The target was a bacterial toxin, or possibly one domain of it. Its binding site combined a strand near the N-terminus with neighbouring helices and loops, a surface where hydrophobic side chains lay among positively charged arginines.

Target sequence: MNRFRLSPEAVQDITAIWTYIAQDNVSMARRVRLELLAVCRRLSQNPGIGHRREDLTDKPVRFFPVYSYLIIYNPDTEPLEIVRVLHGSQNIPRLLE

The binder was a nanobody of 124 residues, which started as: EVQLLESGGGEVQPGGSLRLSCAASGFFLMLFDMSWYRQAPGKQREWVSTILFDSKTKYAESVKGRFTISRDNAKNTLYLQMSSLRAEDTAVYYCAKAKDVGSDDYREEDYDYWGQGTLVTVKP

Modelled complex:
């Protein structure tokens, strides 16, 4: 169990993060992208290390922080489904509806 | 819409070199694992090479040391640099996008998009 699948929304999330950072700092954009994807692989190997946030959502997802972002994933999926990658300042409950 | 378009095929003498390109549209190539496959006449399609999301590369034993997979994220293009070409390298070459990321499994059913192929002919 060492693979993950990015949902269409997660692809859009990571693409937006890349585009935003790369406008000013391509080296940082590369580092953030690689770290986000490396953590996704780590979560696929050990899905239980993230935290549930029942105050934010009733969906069967866990949260794991990377920099100022949260990787939101369904721990009970194979391949591991990455549902969203959102900035901690965003309206998480609304974006998960 | 996801599309993959191979180019760069042609005729070459034994020992020669070619560079294949696979232009991707509709997705960021850098977020996924990408592979080259080839199919010789009358044979099953076979795996050639994979570049993973973290840029680690893998090669079939028959091409190791002769072929180099790479990508240019700014151009959203995958490459296969082929050198020391032999008659057995004659095939239609396809690029493919994996639907999952980080897999050690490069079976054909794990790819959700394929290009139309580009022909490489190595003269006898």
């Amino acid at each position: 169990m060492n693979r993950f699948r990015l949902s269409p929304e997660a692809v859009q999330d990571i693409t937006a993060i890349w585009t935003y950072i790369a406008q000013d700092n391509v080296s940082m954009a590369r580092r953030v992208r690689l770290e986000l994807l490396a953590v996704c692989r780590r979560l696929s190997q050990n899905p239980g290390i993230g935290h549930r946030r029942e105050d934010l959502t009733d969906k069967p997802v866990r949260f794991f922080p990377v920099y100022s972002y949260l990787i939101i994933y369904n721990p009970d999926t194979e391949p591991l489904e990455i549902v969203r990658v959102l900035h901690g300042s965003q309206n998480i409950p609304r974006l998960l509806e | 819409e996801v599309q993959l378009l191979e180019s760069g095929g042609g005729e070459v003498q034994p020992g020669g070199s070619l560079r294949l390109s696979c232009a991707a549209s509709g997705f960021f190539l850098m977020l996924f694992d990408m592979s080259w496959y080839r199919q010789a006449p009358g044979k099953q399609r076979e795996w050639v090479s994979t570049i993973l999301f973290d840029s680690k590369t893998k090669y079939a034993e028959s091409v190791k040391g002769r072929f180099t997979i790479s990508r240019d994220n700014a151009k959203n293009t995958l490459y296969l640099q082929m050198s020391s070409l032999r008659a057995e390298d004659t095939a239609v070459y396809y690029c493919a996008k994996a639907k999952d990321v980080g897999s050690d499994d490069y079976r054909e059913e794990d790819y959700d998009y394929w290009g139309q192929g580009t022909l490489v002919t190595v003269k006898p």

All structures, and all gains and losses in binding described here, were computed predictions that no experiment confirmed. Residues are numbered sequentially along each chain, not by an antibody scheme.

At the start, the binder's CDR1 loop faced the helices, with Phe28 against the target's Thr15 and Trp18, and Met30 and Leu31 against the target's Arg33. In CDR2, Phe53 and Asp54 both met the target's Arg41. CDR3 engaged the strand through Asp100, Val101 and Ser103. Each step made one or more changes to the best binder so far, called the template.

In step 1, the model suggested that Leu31Tyr, in CDR1, left affinity far lower than before. Leucine had rested against the target's Arg33, whereas the tyrosine variant could not be placed reliably on the toxin. The larger ring may have been hard to accommodate, but without a trustworthy structure that remained a guess.

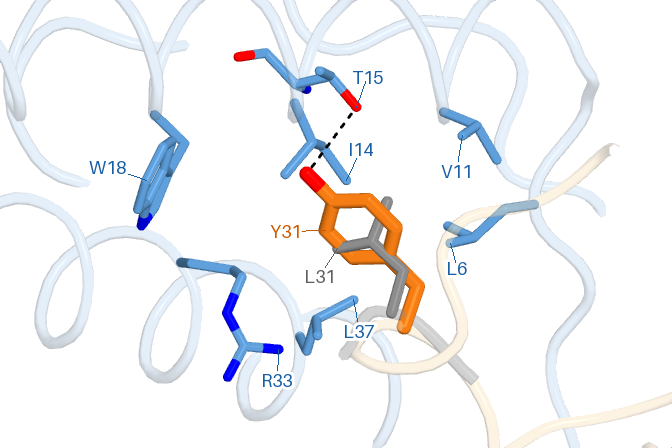
Leu31Tyr near the target's Ile14, Thr15 and Arg33, with the old side chain gray, the new one orange and target residues blue. Throughout, dashed lines are the polar contacts of just the one model drawn; the text counts only contacts that most of the models share.

Step 2 paired Leu31Ile with Phe53Ser, in CDR2, and lost heavily to the template on predicted affinity. No dependable binding arrangement emerged. Serine removed a ring that had covered the target's Leu37 and Arg41, while isoleucine altered the branching beside the target's Arg33. Either change, or both, could have been responsible.

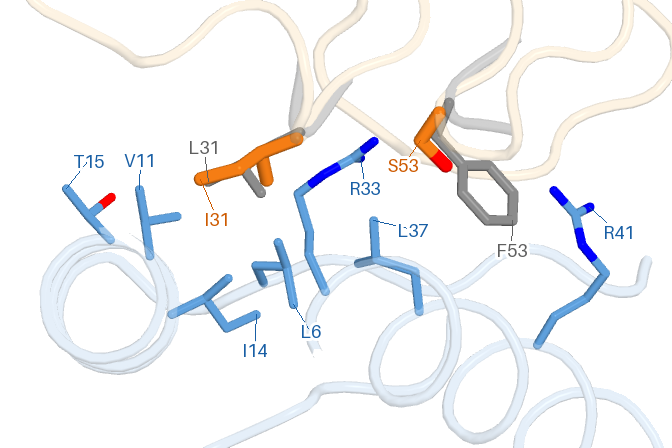
Leu31Ile and Phe53Ser, with target residues including Arg33, Leu37 and Arg41.

In step 3, the Val101Leu variant, changed in CDR3, was predicted to be the stronger binder and became the template. Like valine, leucine touched the target's Phe4 and shared a backbone-to-backbone hydrogen bond with it, but it also reached the target's Leu6. One extra carbon probably let it cover more of this hydrophobic patch. The target's Arg3 also gained a hydrogen bond from the binder's Ser103, a salt bridge from its Asp105 and contact with its Tyr106.

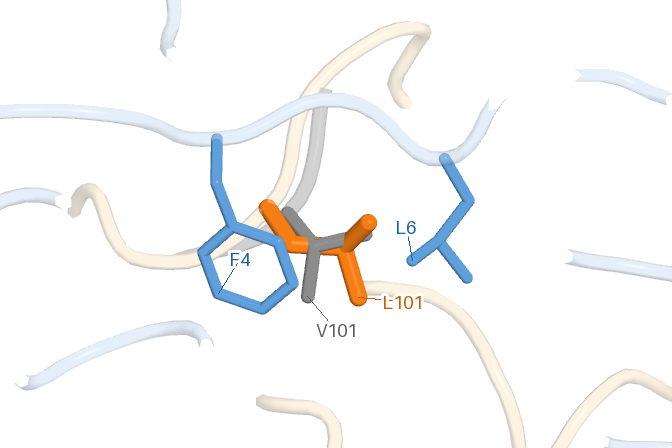
Val101Leu beside the target's Phe4 and Leu6.

Step 4 made Gly102Thr, next along CDR3, and this variant was expected to bind far more weakly than the template. Glycine had only grazed the target's Met1, Asn2, Phe4 and Arg41, yet with threonine the binder's placement became uncertain. A glycine can matter without making much contact, and here it may have allowed a backbone shape or a close approach that a branched side chain could not.

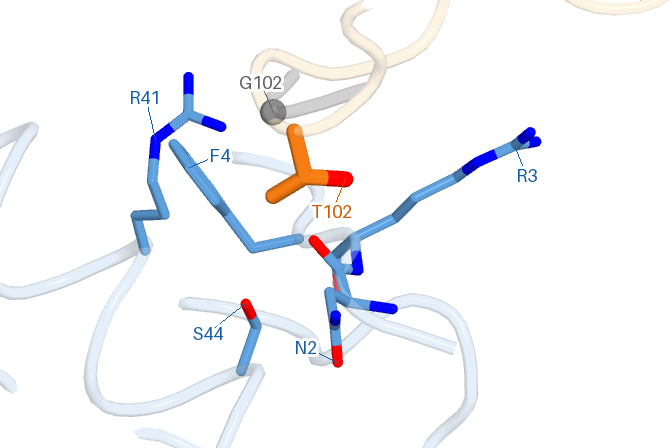
Gly102Thr amid the target's Asn2, Arg3, Phe4, Arg41 and Ser44.

For Ser103Phe in CDR3, step 5, the prediction was simple: it bound worse. The ring still lay against the target's Arg3 but could not supply serine's hydrogen bond. The binder's Asp105 and Tyr106 also let go of that arginine, and its Asp54 lost a salt bridge to the target's Arg41, suggesting that the added bulk disturbed more than one position.

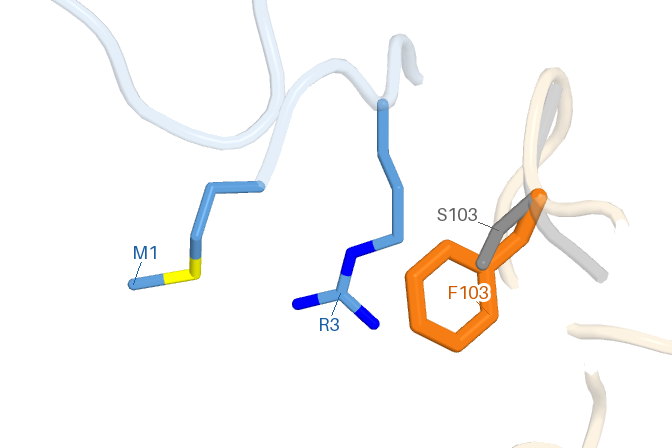
Ser103Phe next to the target's Met1 and Arg3.

In step 6, the model indicated that Met30Tyr in CDR1 with Tyr106Gln in CDR3 left affinity much lower. Methionine had lain against the target's Trp18 and Arg33, its backbone hydrogen-bonded to the latter, and the binder's Tyr106 had leaned on the target's Arg3. The variant gave no credible complex, and the cost of a rigid ring at one position could not be separated from the loss of a ring at the other.

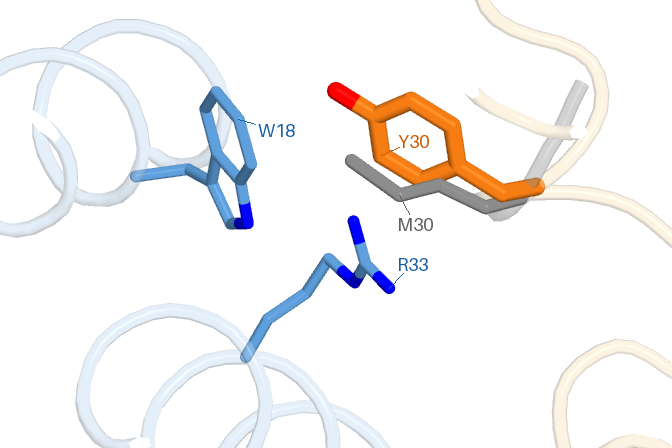
Met30Tyr with the target's Trp18 and Arg33.

Against the template, Leu101Glu in step 7 lost by a wide margin on computed affinity. Its position on the toxin was unresolved. The likely difficulty was that a carboxylate, put where leucine had met the target's Phe4 and Leu6, would have to shed water for a nonpolar surface. The site's many arginines evidently did not compensate.

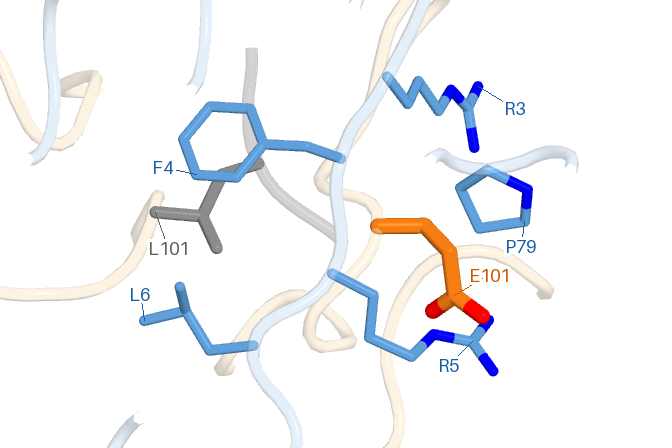
Leu101Glu, laid onto the earlier design's pose, with the target's Arg3, Phe4, Arg5, Leu6 and Pro79.

Step 8 built Asp54Ala, in CDR2, from the template, and it was modelled as the weaker binder. Aspartate had formed a salt bridge with the target's Arg41, while alanine merely brushed the target's Leu34. A methyl group was apparently a poor exchange for the charge pair.

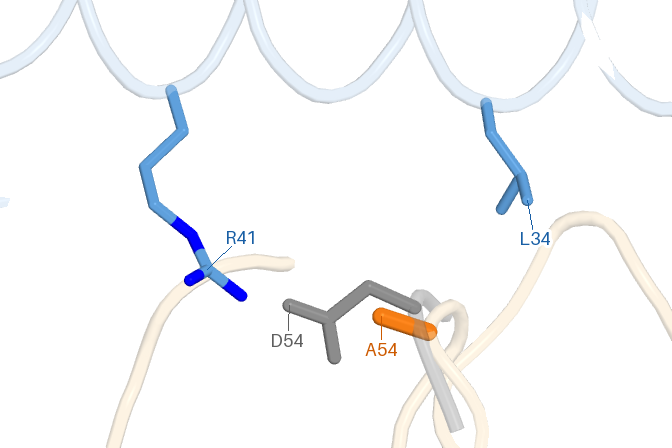
Asp54Ala near the target's Leu34 and Arg41.

The Ser103Asp variant of step 9 was expected to bind about as tightly as the template, and was not adopted. Aspartate stayed against the target's Arg3 and replaced serine's hydrogen bond with a salt bridge. However, the binder's Asp105 lost its own bridge to that arginine, so one acid seems simply to have taken over from another.

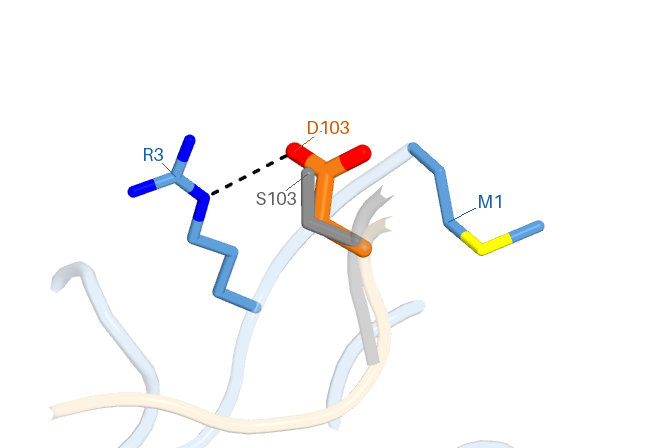
Ser103Asp beside the target's Met1 and Arg3.

Step 10 returned to Leu31Tyr, now on the template carrying Leu101, and the computed verdict was that it bound worse. This time the tyrosine could be placed. It retained the contact with the target's Arg33, reached the target's Leu6, Val11, Ile14 and Thr15, and hydrogen-bonded to that threonine's backbone and side chain. These richer contacts did not explain the loss, a reminder that touching more of a target need not mean a better fit.

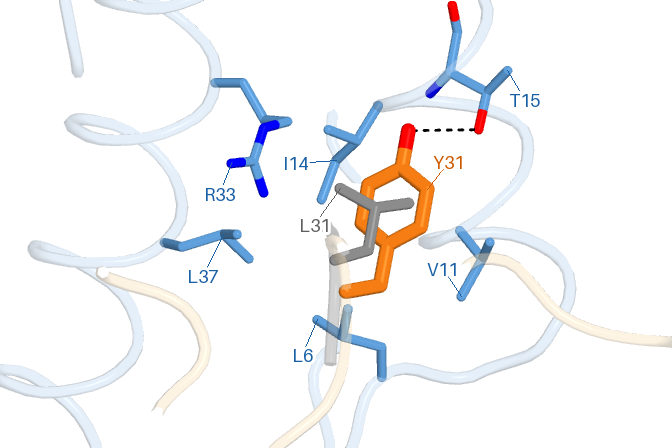
Leu31Tyr among the target's Leu6, Val11, Ile14, Thr15, Arg33 and Leu37.

In step 11, the model suggested that Phe28Arg with Leu31Trp, both in CDR1, lowered affinity. Arginine gave up phenylalanine's hold on the target's Thr15 and Trp18 and found no lasting partner. Tryptophan touched the target's Ile14, Arg33 and Leu37 and hydrogen-bonded to its Thr15. Elsewhere, the binder's Gly102 gained a backbone hydrogen bond to the target's Arg41, but the binder's Asp54 and Asp105 lost their salt bridges. Added positive charge and added bulk were both plausible causes.

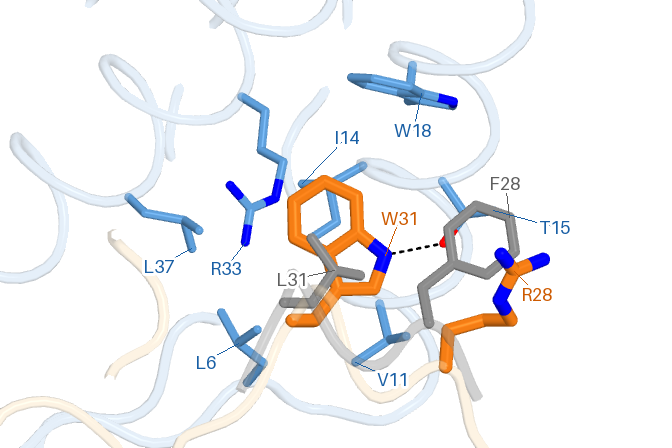
Phe28Arg and Leu31Trp, with target residues including Ile14, Thr15, Trp18 and Arg33.

Leu101Trp, in step 12, fell far behind the template on predicted affinity. No convincing complex was found. Since leucine had improved on valine beside the target's Phe4 and Leu6, the result suggested a size limit, with room for a longer aliphatic chain but probably not for an indole.

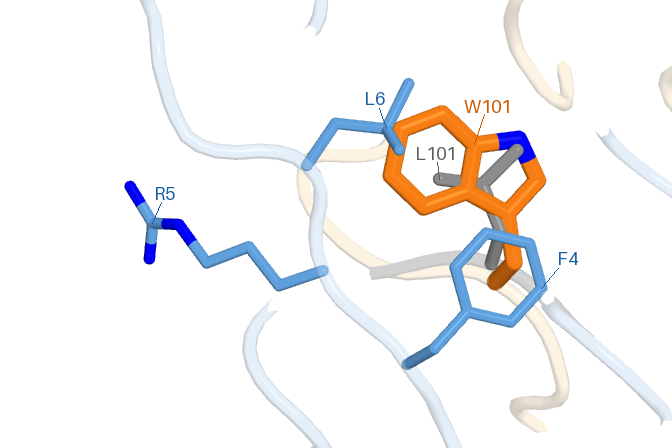
Leu101Trp by the target's Phe4, Arg5 and Leu6.

Step 13 built Met30Gln and Ser103Asn into the template, giving a much weaker predicted binder. Its binding geometry could not be established. Glutamine resembles methionine in length but is polar, which may have suited the target's Trp18 poorly, while asparagine may have upset serine's hydrogen bond to the target's Arg3. Neither change was tested alone.

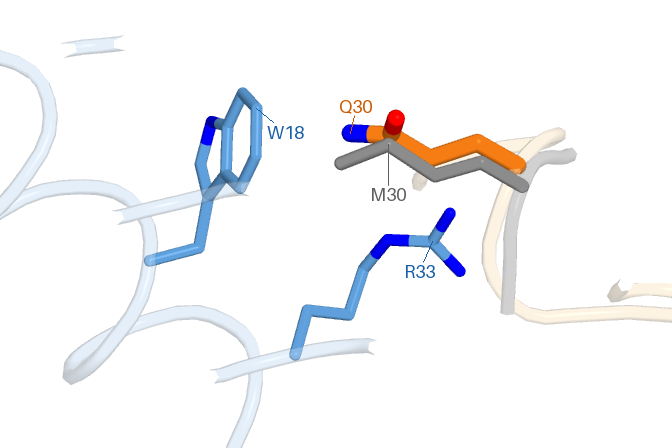
Met30Gln beside the target's Trp18 and Arg33.

With Tyr106Gly and Asp110Ser, both in CDR3, the variant of step 14 was expected to bind far more weakly. Tyrosine had pressed against the target's Arg3, and aspartate had formed a salt bridge with it. Neither replacement kept a stable contact, and the binder's Ser103 lost its hydrogen bond too. Stripping these partners from the arginine probably hurt, although glycine may also have loosened the loop.

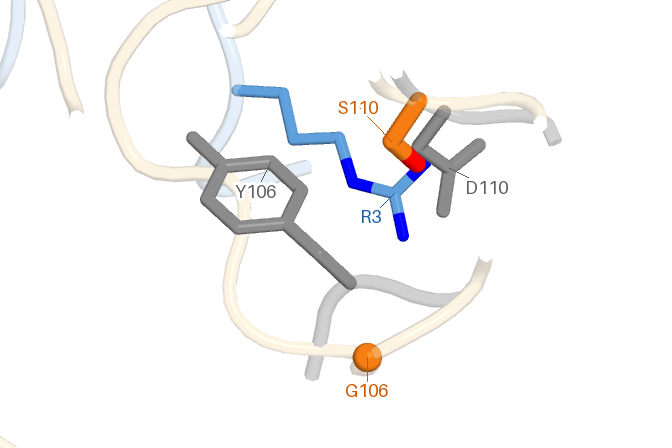
Tyr106Gly and Asp110Ser with the target's Arg3.

For Asp100Tyr in CDR3, step 15, the prediction came down to this: it bound better, and it became the template. Aspartate had formed salt bridges with the target's Arg3 and Arg5. Tyrosine gave these up but lay against both arginines and kept the contact with the target's Pro79. The gain came even though the binder's Ser103 and Asp105 lost their contacts with the target's Arg3. Arginine offers a flat head and a hydrocarbon stem as well as a charge, and a ring may have used that surface at a lower cost in displaced water.

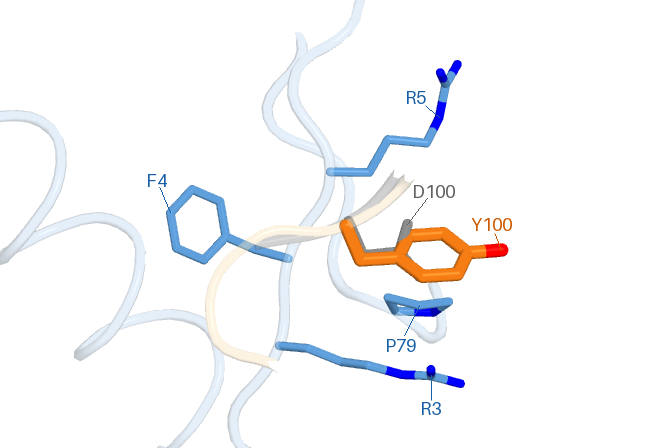
Asp100Tyr with the target's Arg3, Phe4, Arg5 and Pro79.

In step 16, the model suggested that Phe53Tyr, in CDR2, left affinity about where it was, so the template stood. Both rings touched the target's Phe4 and Leu37. Tyrosine lost contact with the target's Arg41 and gained a backbone hydrogen bond with its Arg33, apparently an even trade.

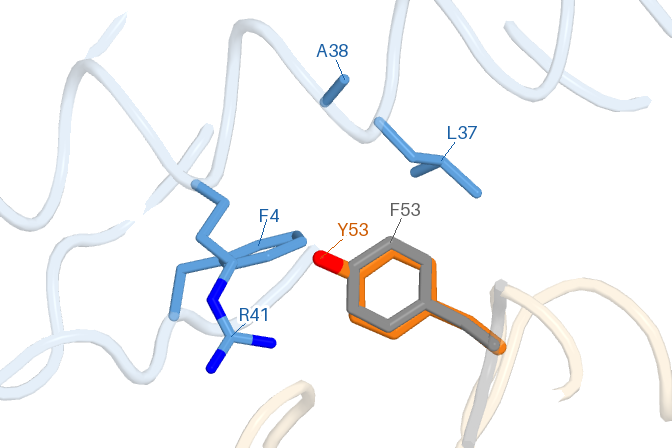
Phe53Tyr near the target's Phe4, Leu37, Ala38 and Arg41.

Step 17 combined Phe28Pro with Phe53Tyr, won on predicted affinity and became the template. Tyrosine behaved as in the previous step. In CDR1, phenylalanine had by now touched only the target's Thr15, and proline sat against its Val11 instead, while the binder's Leu31 gained contact with the target's Val11 and Ile14. Because Phe53Tyr alone had tied, the proline appeared to make the difference, perhaps by shaping the loop toward the helix. Whether it needed the tyrosine was not tested.

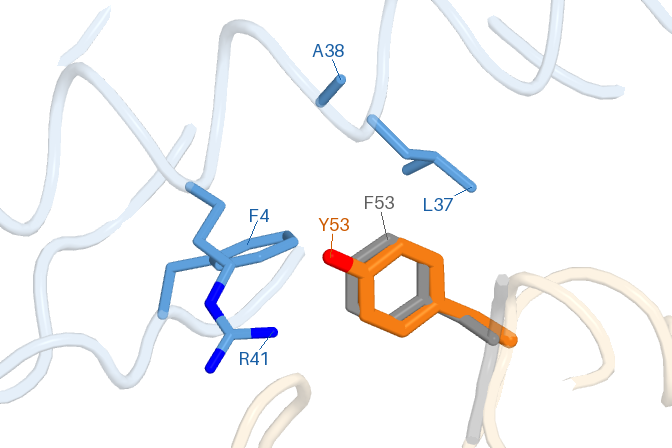
The Phe53Tyr change of this pair, with the target's Phe4, Leu37, Ala38 and Arg41.

In step 18, Ser55Asp was built into the template's CDR2 and was predicted to be neither stronger nor weaker, so it was not kept. Serine had had no regular partner, whereas aspartate formed a salt bridge with the target's Arg30. The binder's Leu31 also reached the target's Leu6, and the binder's Arg107 no longer sat near the like charge of the target's Arg3. These seemingly helpful shifts did not account for the tie, though exposed salt bridges often contribute little.

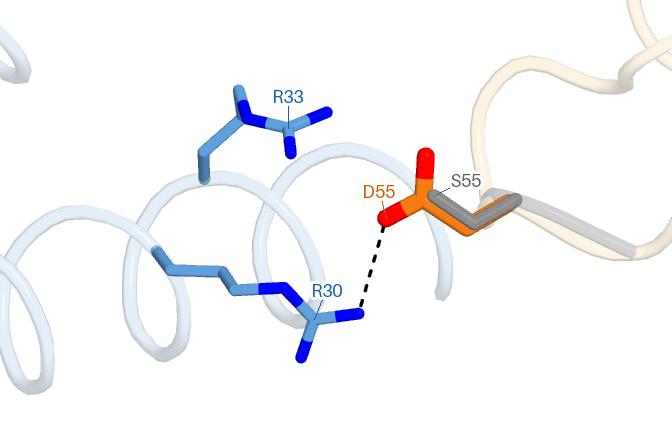
Ser55Asp near the target's Arg30 and Arg33.

The best design overall was that of step 17, which carried Phe28Pro, Phe53Tyr, Asp100Tyr and Val101Leu. It was predicted to bind far better than the starting nanobody, and its interface was modelled with confidence.

Final sequence: EVQLLESGGGEVQPGGSLRLSCAASGFPLMLFDMSWYRQAPGKQREWVSTILYDSKTKYAESVKGRFTISRDNAKNTLYLQMSSLRAEDTAVYYCAKAKYLGSDDYREEDYDYWGQGTLVTVKP

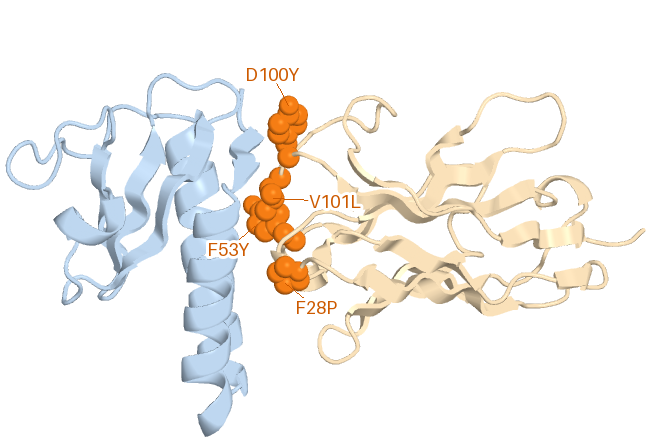
The whole final complex, with the target pale blue, the binder pale orange and the side chains that differ from the start as orange spheres.

Taken together, the predictions favored well-fitted nonpolar and aromatic contacts, despite the site's positive charge. Along the strand, they favored tyrosine at binder position 100, against the target's Arg3, Arg5 and Pro79, and a medium aliphatic side chain at 101, covering the target's Phe4 and Leu6 while keeping the backbone hydrogen bond. They also favored keeping the binder's Gly102, a small residue such as serine or aspartate at 103, and the pair Tyr106 and Asp110.

On the helical side, the preferred binder had Pro28 against the target's Val11, Met30 against the target's Trp18 and Arg33, leucine at 31 and an aromatic ring at 53, although the case for Met30 and for needing that ring rested on paired changes. Aspartate beat alanine at binder position 54, even though its salt bridge was absent from the final model. The predictions argued against large rings at binder positions 31, 101 and 103, an acid at 101, and counting on new salt bridges alone to improve binding.